Engineer: The target is Protein inscuteable homolog, with this sequence: MNDEYNLMIDLQVDGILCLADILTDGIHSQATHAEAAAVIAQITSPQLTFTQHLNSFLENMEEIVTALLKLCQEAASGEVFLLASAALANITFLDSKACEMLLQLDAIKILIAACSDKQKVDSPYSRDQVVTVLANLSVLDQCPSEIIQHNGIQILMEMLSEKSPFGNSPETAACEQVQQKAAVTLARLSRDPEVANSAIKLNCTYLSDLIHQRDIIYPLLAKCYFSPLHVN

The starting binder is: MSEEQEKELERLLKEEDRLKEELYKRFEKKDKQNDKLMEARKKYGPGSPEFQKEAKKYLEKEEKFNKAFSKVLRVRRKIKEVMER

A model of the two together, with the target as the first chain:
Amino acid sequence: MNDEYNLMIDLQVDGILCLADILTDGIHSQATHAEAAAVIAQITSPQLTFTQHLNSFLENMEEIVTALLKLCQEAASGEVFLLASAALANITFLDSKACEMLLQLDAIKILIAACSDKQKVDSPYSRDQVVTVLANLSVLDQCPSEIIQHNGIQILMEMLSEKSPFGNSPETAACEQVQQKAAVTLARLSRDPEVANSAIKLNCTYLSDLIHQRDIIYPLLAKCYFSPLHVN
Amino acid sequence: MSEEQEKELERLLKEEDRLKEELYKRFEKKDKQNDKLMEARKKYGPGSPEFQKEAKKYLEKEEKFNKAFSKVLRVRRKIKEVMER
């Protein structure tokens, strides 16, 4: 996979600009847009060593990020949303400038709103990409206020209750990933006292749904140095 | 609850406590590595060897944290099953 993929990208130096053009051109189907997003996700994957292609990608970052977010917003199917959001998750892991740009483009509002649309966010795999993007954005000082403004604390708390089937299926693993990333994201955001207060208030409201996660969440929140008045 | 069920529950509760301690240790290691990763991303950029080195360390620590988290969730499911017998 990696060697053949690297060779294909190396032989088509203009391929990155072509991907950006495909993503922005309305003549193409959403399926074609999603395939371009999948290629971008592979190029930007931190688990792959495609550093030579990454610099070319970064030169076209603004257009690609804008198009991927628009594709998330307009996705007509879960598959389209999954691939577009996976690309954004990889990009936000790699580049703080992309994180800043996504905040300016209202990505938090768009991604939180998508969680209420079962046609778009239809699986634990898609919820995993959303929470990954939120986690990566959370390093920016503006992120806590944006999360609160758009009801994101409630969405993250609901992800802590992500139900999984019995056994060791890939869906079970994906559900556990959603729970884990939601817990970590809430812990990091809770360095902001308003986030910590909101999470504590919602935990009291949703006690029956969160009771089995309570003694994981509160110690993680405490390790992020909450005010003692807000941990209780 | 039978004596055997009570002994099994006590064993699982002790195992849960051990797994939670490992989870907190892995979270601290992952959190400290995340700080190093964010600093490298800001200072050297995503195409740099410095960022790639810290990213590999972060992904390794993240995998260990994920496994520790899953072990806690799974022992809790076993505890729930014993209590519902």
């Amino acid at each position: 996979m990696n060697d053949e993929y690297n060779l294909m990208i190396d032989l088509q130096v203009d391929g990155i600009l072509c991907l950006a053009d495909i993503l922005t051109d309305g003549i193409h189907s959403q399926a074609t847009h999603a395939e371009a997003a999948a290629v971008i996700a592979q190029i930007t994957s931190p688990q792959l060593t495609f550093t030579q292609h990454l610099n070319s990608f970064l030169e076209n970052m603004e257009e690609i990020v804008t198009a991927l977010l628009k594709l998330c917003q307009e996705a007509a199917s879960g598959e389209v949303f999954l691939l577009a959001s996976a690309a954004l998750a990889n990009i936000t892991f790699l580049d703080s400038k992309a994180c800043e740009m996504l905040l300016q483009l209202d990505a938090i509002k768009i991604l939180i709103a998508a969680c209420s649309d079962k046609q778009k966010v239809d699986s634990p795999y898609s919820r995993d990409q959303v929470v990954t993007v939120l986690a990566n954005l959370s390093v920016l000082d503006q992120c806590p206020s944006e999360i609160i403004q758009h009801n994101g604390i409630q969405i993250l708390m609901e992800m802590l209750s992500e139900k999984s089937p019995f056994g060791n299926s890939p869906e079970t693993a994906a559900c556990e990933q959603v729970q884990q990333k939601a817990a970590v994201t809430l812990a990091r955001l809770s360095r902001d006292p308003e986030v910590a207060n909101s999470a504590i208030k919602l935990n009291c409201t949703y006690l029956s749904d969160l009771i089995h996660q309570r003694d994981i969440i509160y110690p993680l929140l405490a390790k992020c140095y909450f005010s003692p008045l807000h941990v209780n | 609850m039978s004596e055997e069920q009570e002994k099994e529950l006590e064993r699982l509760l002790k195992e849960e406590d051990r797994l939670k301690e490992e989870l907190y240790k892995r979270f601290e290691k992952k959190d400290k590595q995340n700080d190093k990763l964010m600093e490298a991303r800001k200072k050297y950029g995503p195409g740099s060897p410095e960022f790639q080195k810290e990213a590999k360390k972060y992904l390794e620590k993240e995998e260990k944290f994920n496994k520790a988290f899953s072990k806690v969730l799974r022992v809790r499911r076993k505890i729930k099953e014993v209590m519902e017998r």

Analyst: Every structure and outcome here is a model's prediction, and none has been tested experimentally.

Engineer: If N34L, F65Y and R76G were made in the binder, would you call the result stronger or weaker?

Analyst: Much weaker, by prediction, with no reliable placement on the target. Originally, binder Arg76 forms a salt bridge with target Asp215, hydrogen-bonds to the backbone of His212 and lies against Ile216. Glycine offers no side chain and tends to loosen helices. Binder Phe65 rests on target Gln180 and Val184, while Asn34 only grazes target Arg188. No single mutation can be blamed, and the starting binder remains the working design.

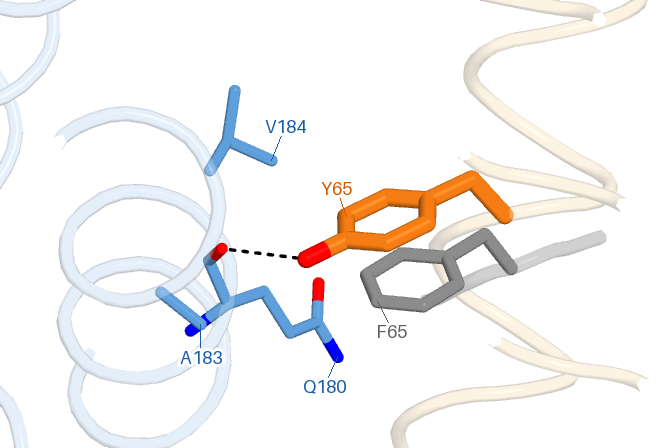
F65Y near target Gln180, Ala183 and Val184, with the old side chain gray, the new one orange and target residues blue. These views use one predicted model apiece and draw its polar contacts as dashes; the description keeps to bonds found in a majority of the models.

Engineer: Would L37Y, P46E and Y58K likely compromise the binder's hold?

Analyst: Yes, severely, the model suggests, and it cannot settle on a bound arrangement. Binder Leu37 and Tyr58 both lean on target Phe93, and Pro46, in the loop between the binder's helices, meets target Leu58 and Leu94. Bringing charges to this oily patch may be the problem.

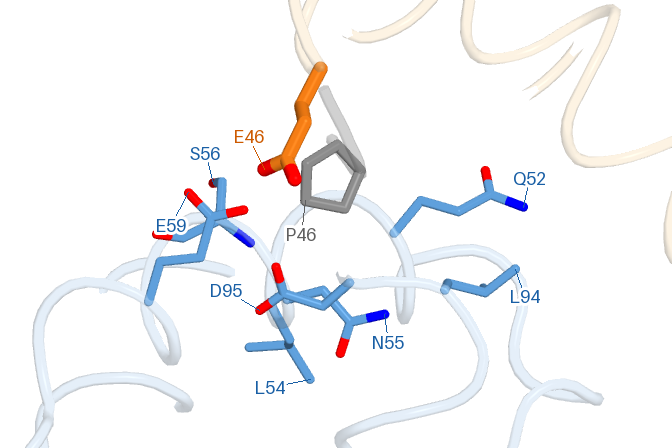
P46E beside target Leu54, Asn55, Leu94 and Asp95.

Engineer: Does the variant with Y24F, F27Y and P46Q lose affinity?

Analyst: Yes, predicted affinity is lost, and its position becomes uncertain. Y24F removes the hydroxyl that can bond to the backbone of target Asp215. F27Y adds one to a ring lying among target Val184, Leu220, Lys223 and Cys224, and P46Q puts a polar group by the target's leucines. Any of these could contribute.

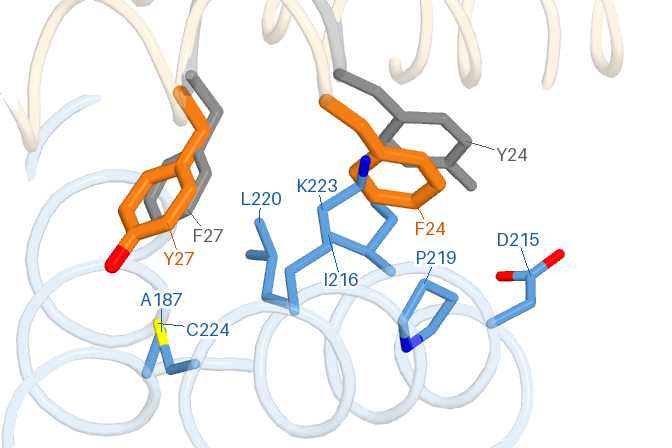
F27Y and Y24F with target Asp215, Pro219, Leu220, Lys223 and Cys224.

Engineer: With L73S alone, is the binder stronger or weaker?

Analyst: Weaker in the prediction, with no dependable docking. Leu73, on the binder's second helix, lies against target Glu176. Serine is smaller and less favorable in a helix, so I infer that this particular design relies on the leucine for contact or support.

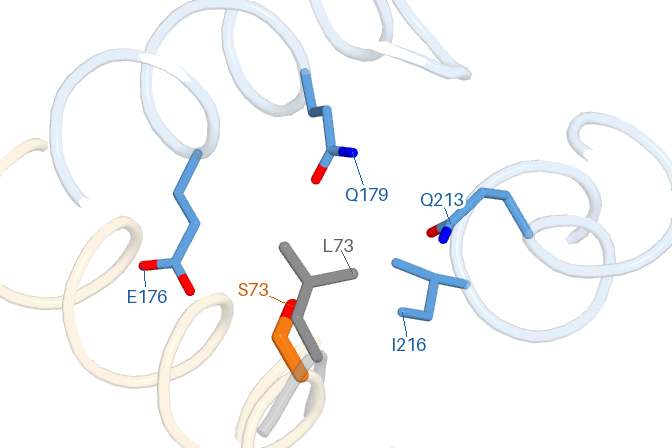
L73S near target Glu176, Gln179 and Ile216.

Engineer: Would Q52R loosen the hold?

Analyst: Yes, it is expected to, and the complex is no longer modelled with confidence. Binder Gln52 only brushes target Thr51, so the contacts don't explain the loss. The working design is still the starting one.

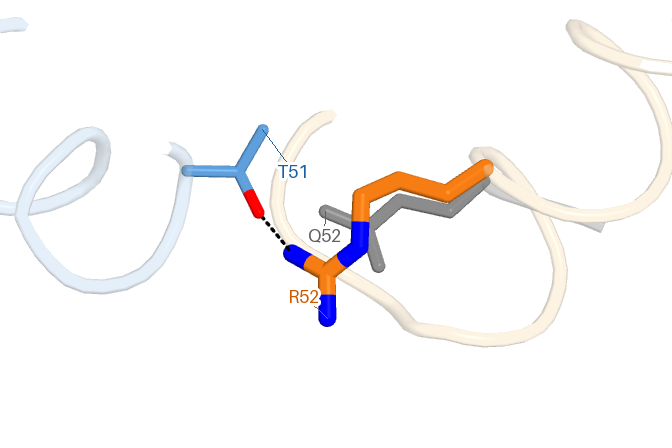
Q52R next to target Thr51.

Engineer: Do K30W, G47K, Q52T and R74K together cost affinity?

Analyst: Yes, a great deal of predicted affinity, leaving no trustworthy complex. Binder Lys30 sits near the like charge of target Arg188, and Arg74 pairs with target Glu176, which lysine could also do in principle. Binder Gly47 and Gln52 make only glancing contact, with target Leu54 and Thr51. Replacing a loop glycine might strain the turn, but the effects can't be separated.

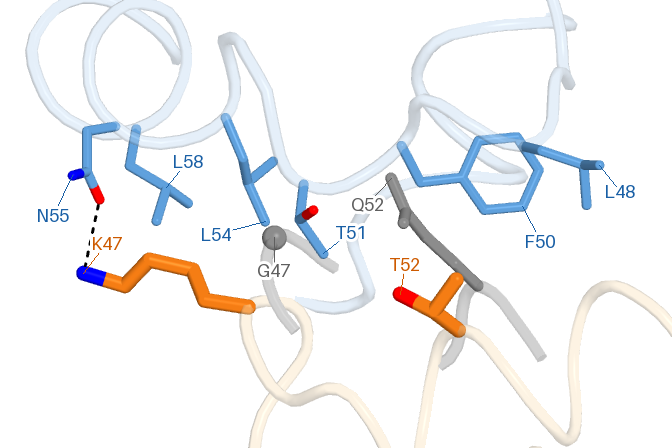
G47K and Q52T near target Phe50, Thr51 and Leu54.

Engineer: Would you call the result of L59F, V72A and R76V stronger or weaker?

Analyst: Stronger, as predicted, and it becomes the working design. Binder Phe59 keeps the leucine's contacts with target Pro46 and Gln47 and also reaches Phe93. Val76 gives up the arginine's salt bridge and hydrogen bond but sits against target His212 and Ile216, while Ala72 mostly withdraws from Ile216. Binder Tyr24 loses its bond to target Asp215, and Ala55 leaves target Phe93. The new nonpolar contacts may outweigh these losses, though the credit is shared.

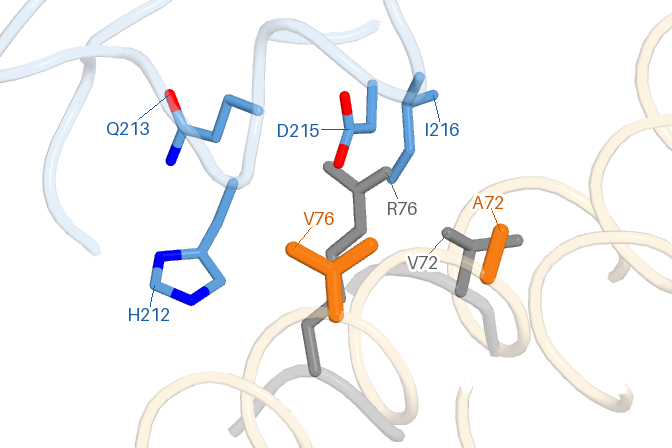
R76V and V72A with target His212, Asp215 and Ile216.

Engineer: Would F27I, R41M and F59R compromise the hold?

Analyst: Yes, heavily, according to the model, which finds no convincing fit. Binder Arg41 hydrogen-bonds to the backbone of target Thr92 and Phe93, which methionine's side chain cannot replicate. The other mutations remove aromatic rings, Phe27 from target Val184 and Leu220, and Phe59 from target Pro46, Gln47 and Phe93. Several anchors probably suffer at once.

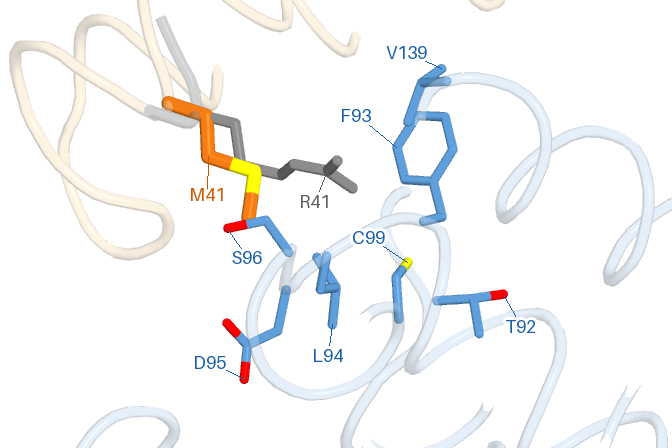
R41M, laid onto the earlier design's pose, near target Thr92, Phe93, Leu94 and Ser96.

Engineer: Does the variant with E28R, N34W, F51Y and F65Y lose affinity?

Analyst: Yes, computed affinity falls. Binder Glu28 has a salt bridge with target Lys223, whereas arginine carries the same charge as that lysine and finds no lasting partner. Tyr65 keeps only target Val184, losing Gln180 and Leu220. Yet Trp34 spreads across target Phe93, Val139 and Arg188, and Tyr51 trades side-chain contact with Phe93 for a bond to its backbone. Those additions apparently don't compensate, so the mutations are dropped.

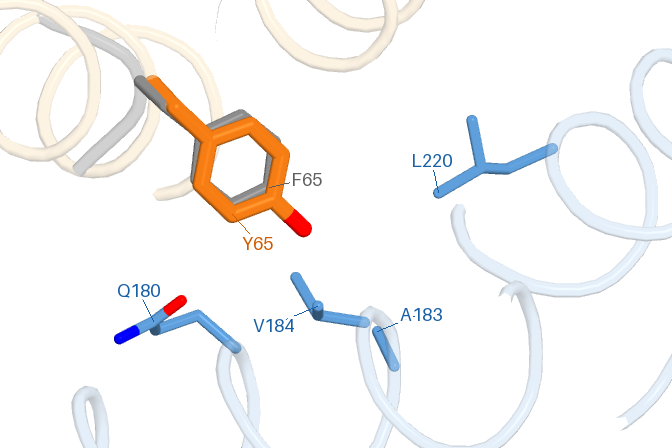
F65Y with target Gln180, Val184 and Leu220.

Engineer: And K30F by itself, stronger or weaker?

Analyst: Stronger in the model, and it joins the working design. Lys30, on the binder's first helix, hardly reaches target Val184, but phenylalanine settles against it. Binder Asn34 also comes to rest on target Arg188. The ring plausibly helps by covering a hydrophobic side chain while removing a positive charge near that arginine.

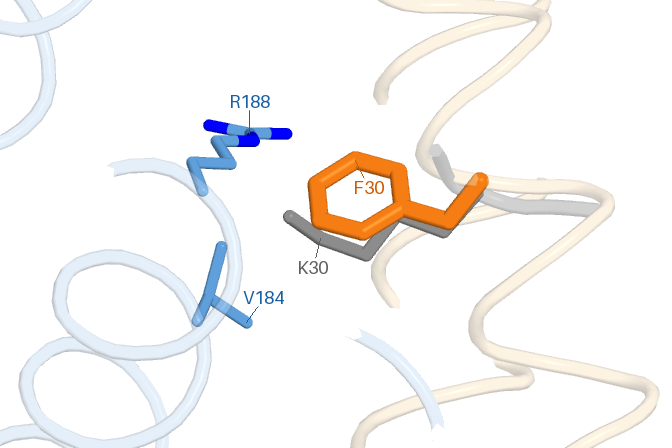
K30F beside target Val184 and Arg188.

Engineer: Would E16F, L23I, F30D and M83F weaken the grip?

Analyst: Yes, the predicted loss is large. Binder Asp30 abandons target Val184 and only skims Arg188, despite their opposite charges. Phe16 lies against target Asp215, giving up the glutamate's hydrogen bond to Tyr218. Ile23 loses the leucine's faint contacts, and Phe83 loses the methionine's contact with target Phe226. Uncovering Val184 is a plausible part of the cost.

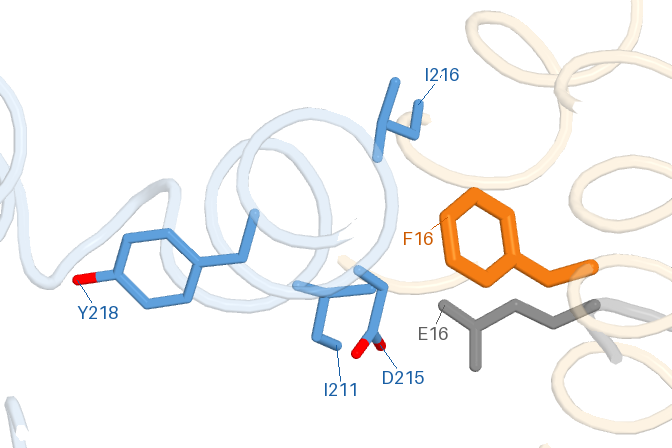
E16F near target Asp215 and Tyr218.

Engineer: Does the L73I variant lose affinity?

Analyst: No, predicted affinity is about preserved. Binder Leu73 currently meets target Glu176 and Tyr225, while isoleucine meets Ile216 instead. The binder shifts, bringing its Lys80 against target His212. This looks like an even exchange, and the working design keeps leucine.

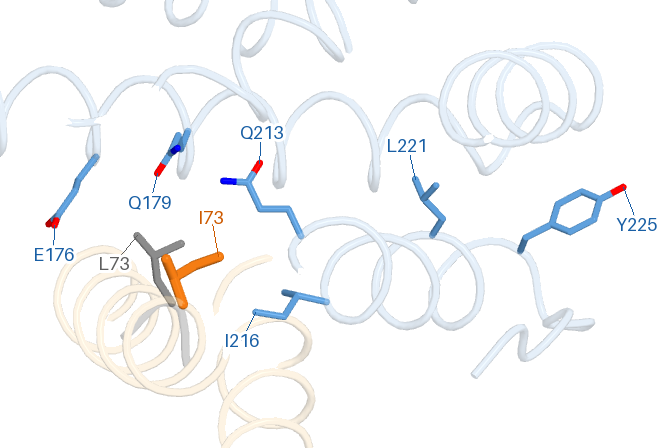
L73I with target Glu176, Ile216 and Tyr225.

Engineer: If K29E, N34H, F65Y and L73S were made, would the binder be stronger or weaker?

Analyst: Stronger, the prediction says, and this becomes the working design. Binder Tyr65 keeps target Val184 and now lies along Gln180, hydrogen-bonding to its backbone. His34 stays against target Arg188, which gains a hydrogen bond from binder Tyr58 and loses a salt bridge with binder Asp31. Ser73 leaves target Glu176 and Tyr225 and just grazes His212 and Ile216. Position 29 has no steady contact either way.

The new hydrogen bonds may help, but nothing isolates them. L73S alone hurt the starting binder, and F65Y appeared in losing steps, so their effects may depend on the surrounding residues.

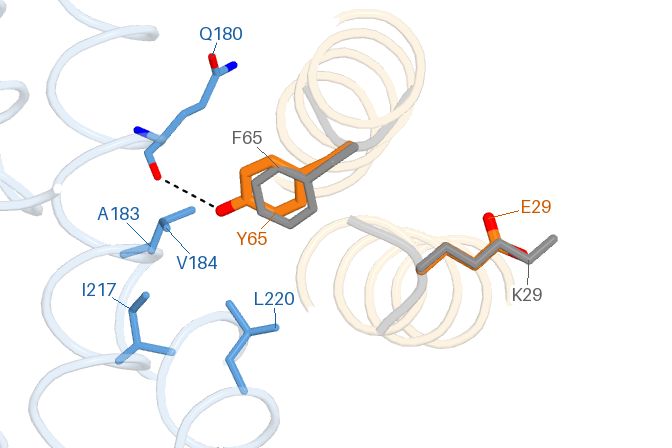
F65Y and K29E, shown with target Gln180, Ala183 and Val184.

Engineer: Would D31E, H34E, Y58E and F69V compromise the hold?

Analyst: Yes, sharply in the prediction, and no clear binding arrangement emerges. Binder Tyr58 both touches target Phe93 and bonds to Arg188, while Phe69 covers target Gln179, Gln180 and Ile216. Losing both rings probably matters. Binder Asp31 already pairs with target Arg191 and His34 rests on Arg188, so glutamates might seem suitable there, but they don't rescue this combination.

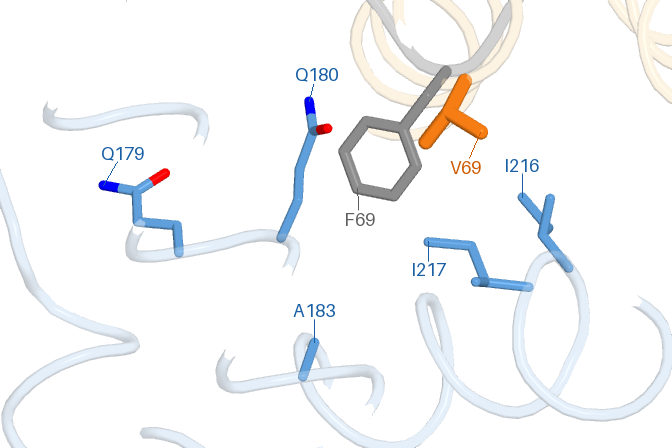
F69V near target Gln179, Gln180 and Ile216.

Engineer: Does the variant with Y24V, H34Q and P46Y lose affinity?

Analyst: Yes, modelled affinity drops. Binder Val24 keeps target Pro219 but no longer reaches Lys223. Gln34 touches target Val139 and bonds to Arg188, which loses its bond with binder Tyr58 and regains the bridge with Asp31. Tyr46 extends beyond target Leu94 to Leu54 and Leu58. The contacts don't clearly explain the drop, though losing proline's rigidity in the loop could contribute. The working design stands.

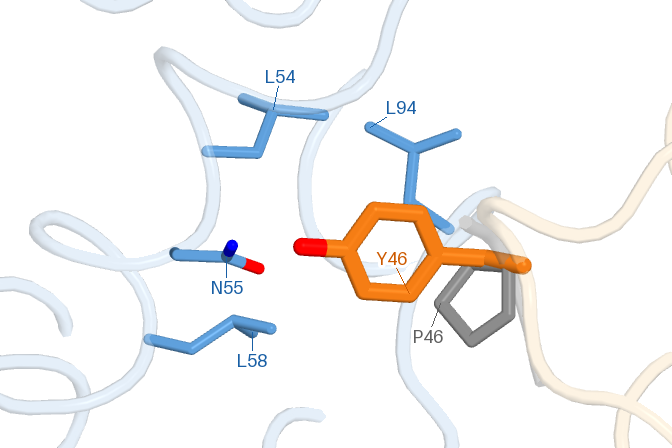
P46Y with target Leu54, Leu58 and Leu94.

Engineer: Which design is best overall?

Analyst: The one carrying K29E, K30F, N34H, L59F, F65Y, V72A, L73S and R76V. It is predicted to bind far better than the start, with a confidently modelled interface. Its sequence is: MSEEQEKELERLLKEEDRLKEELYKRFEEFDKQHDKLMEARKKYGPGSPEFQKEAKKYFEKEEKYNKAFSKASRVVRKIKEVMER

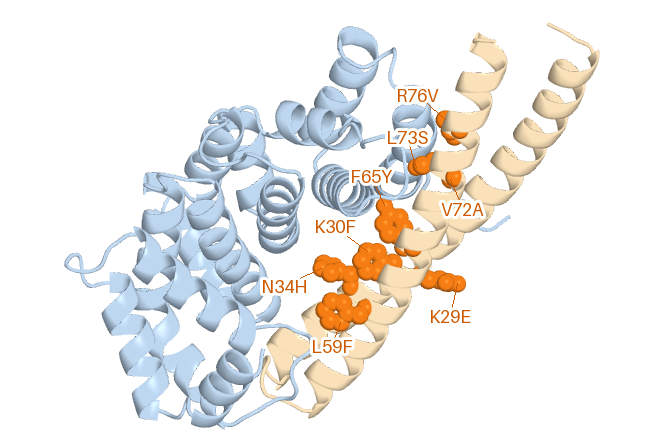
The whole final complex, with the target pale blue, the binder pale orange and side chains that differ from the start as orange spheres.

Engineer: What does this target want from a binder?

Analyst: The predictions favor hydrophobic, largely aromatic cover over two areas. Target Phe93 is surrounded by binder Leu37, Phe51, Tyr58 and Phe59, with Pro46 against neighboring target Leu94. Target Val184 takes binder Phe27, Phe30 and Tyr65, and the support for Phe30 is clearest because it helped on its own. Nearby, binder Phe69 covers target Gln180 and Ile216, Tyr24 lies on target Pro219 and Lys223, and a compact Val76 meets target His212.

They also favor keeping well-placed polar partners. Binder Arg41 and Tyr65 bond to the target's backbone, Tyr58 to target Arg188, and Gln52 to the backbone of target Phe50. Binder Lys20, Glu28 and Asp31 pair with target Asp215, Lys223 and Arg191, respectively.

They disfavor arginine at binder position 52, and serine at 73 as a lone change to the starting binder. Charging or shrinking the aromatic anchors, reversing Glu28's charge and replacing Pro46 also look best avoided, although that evidence comes from combined mutations.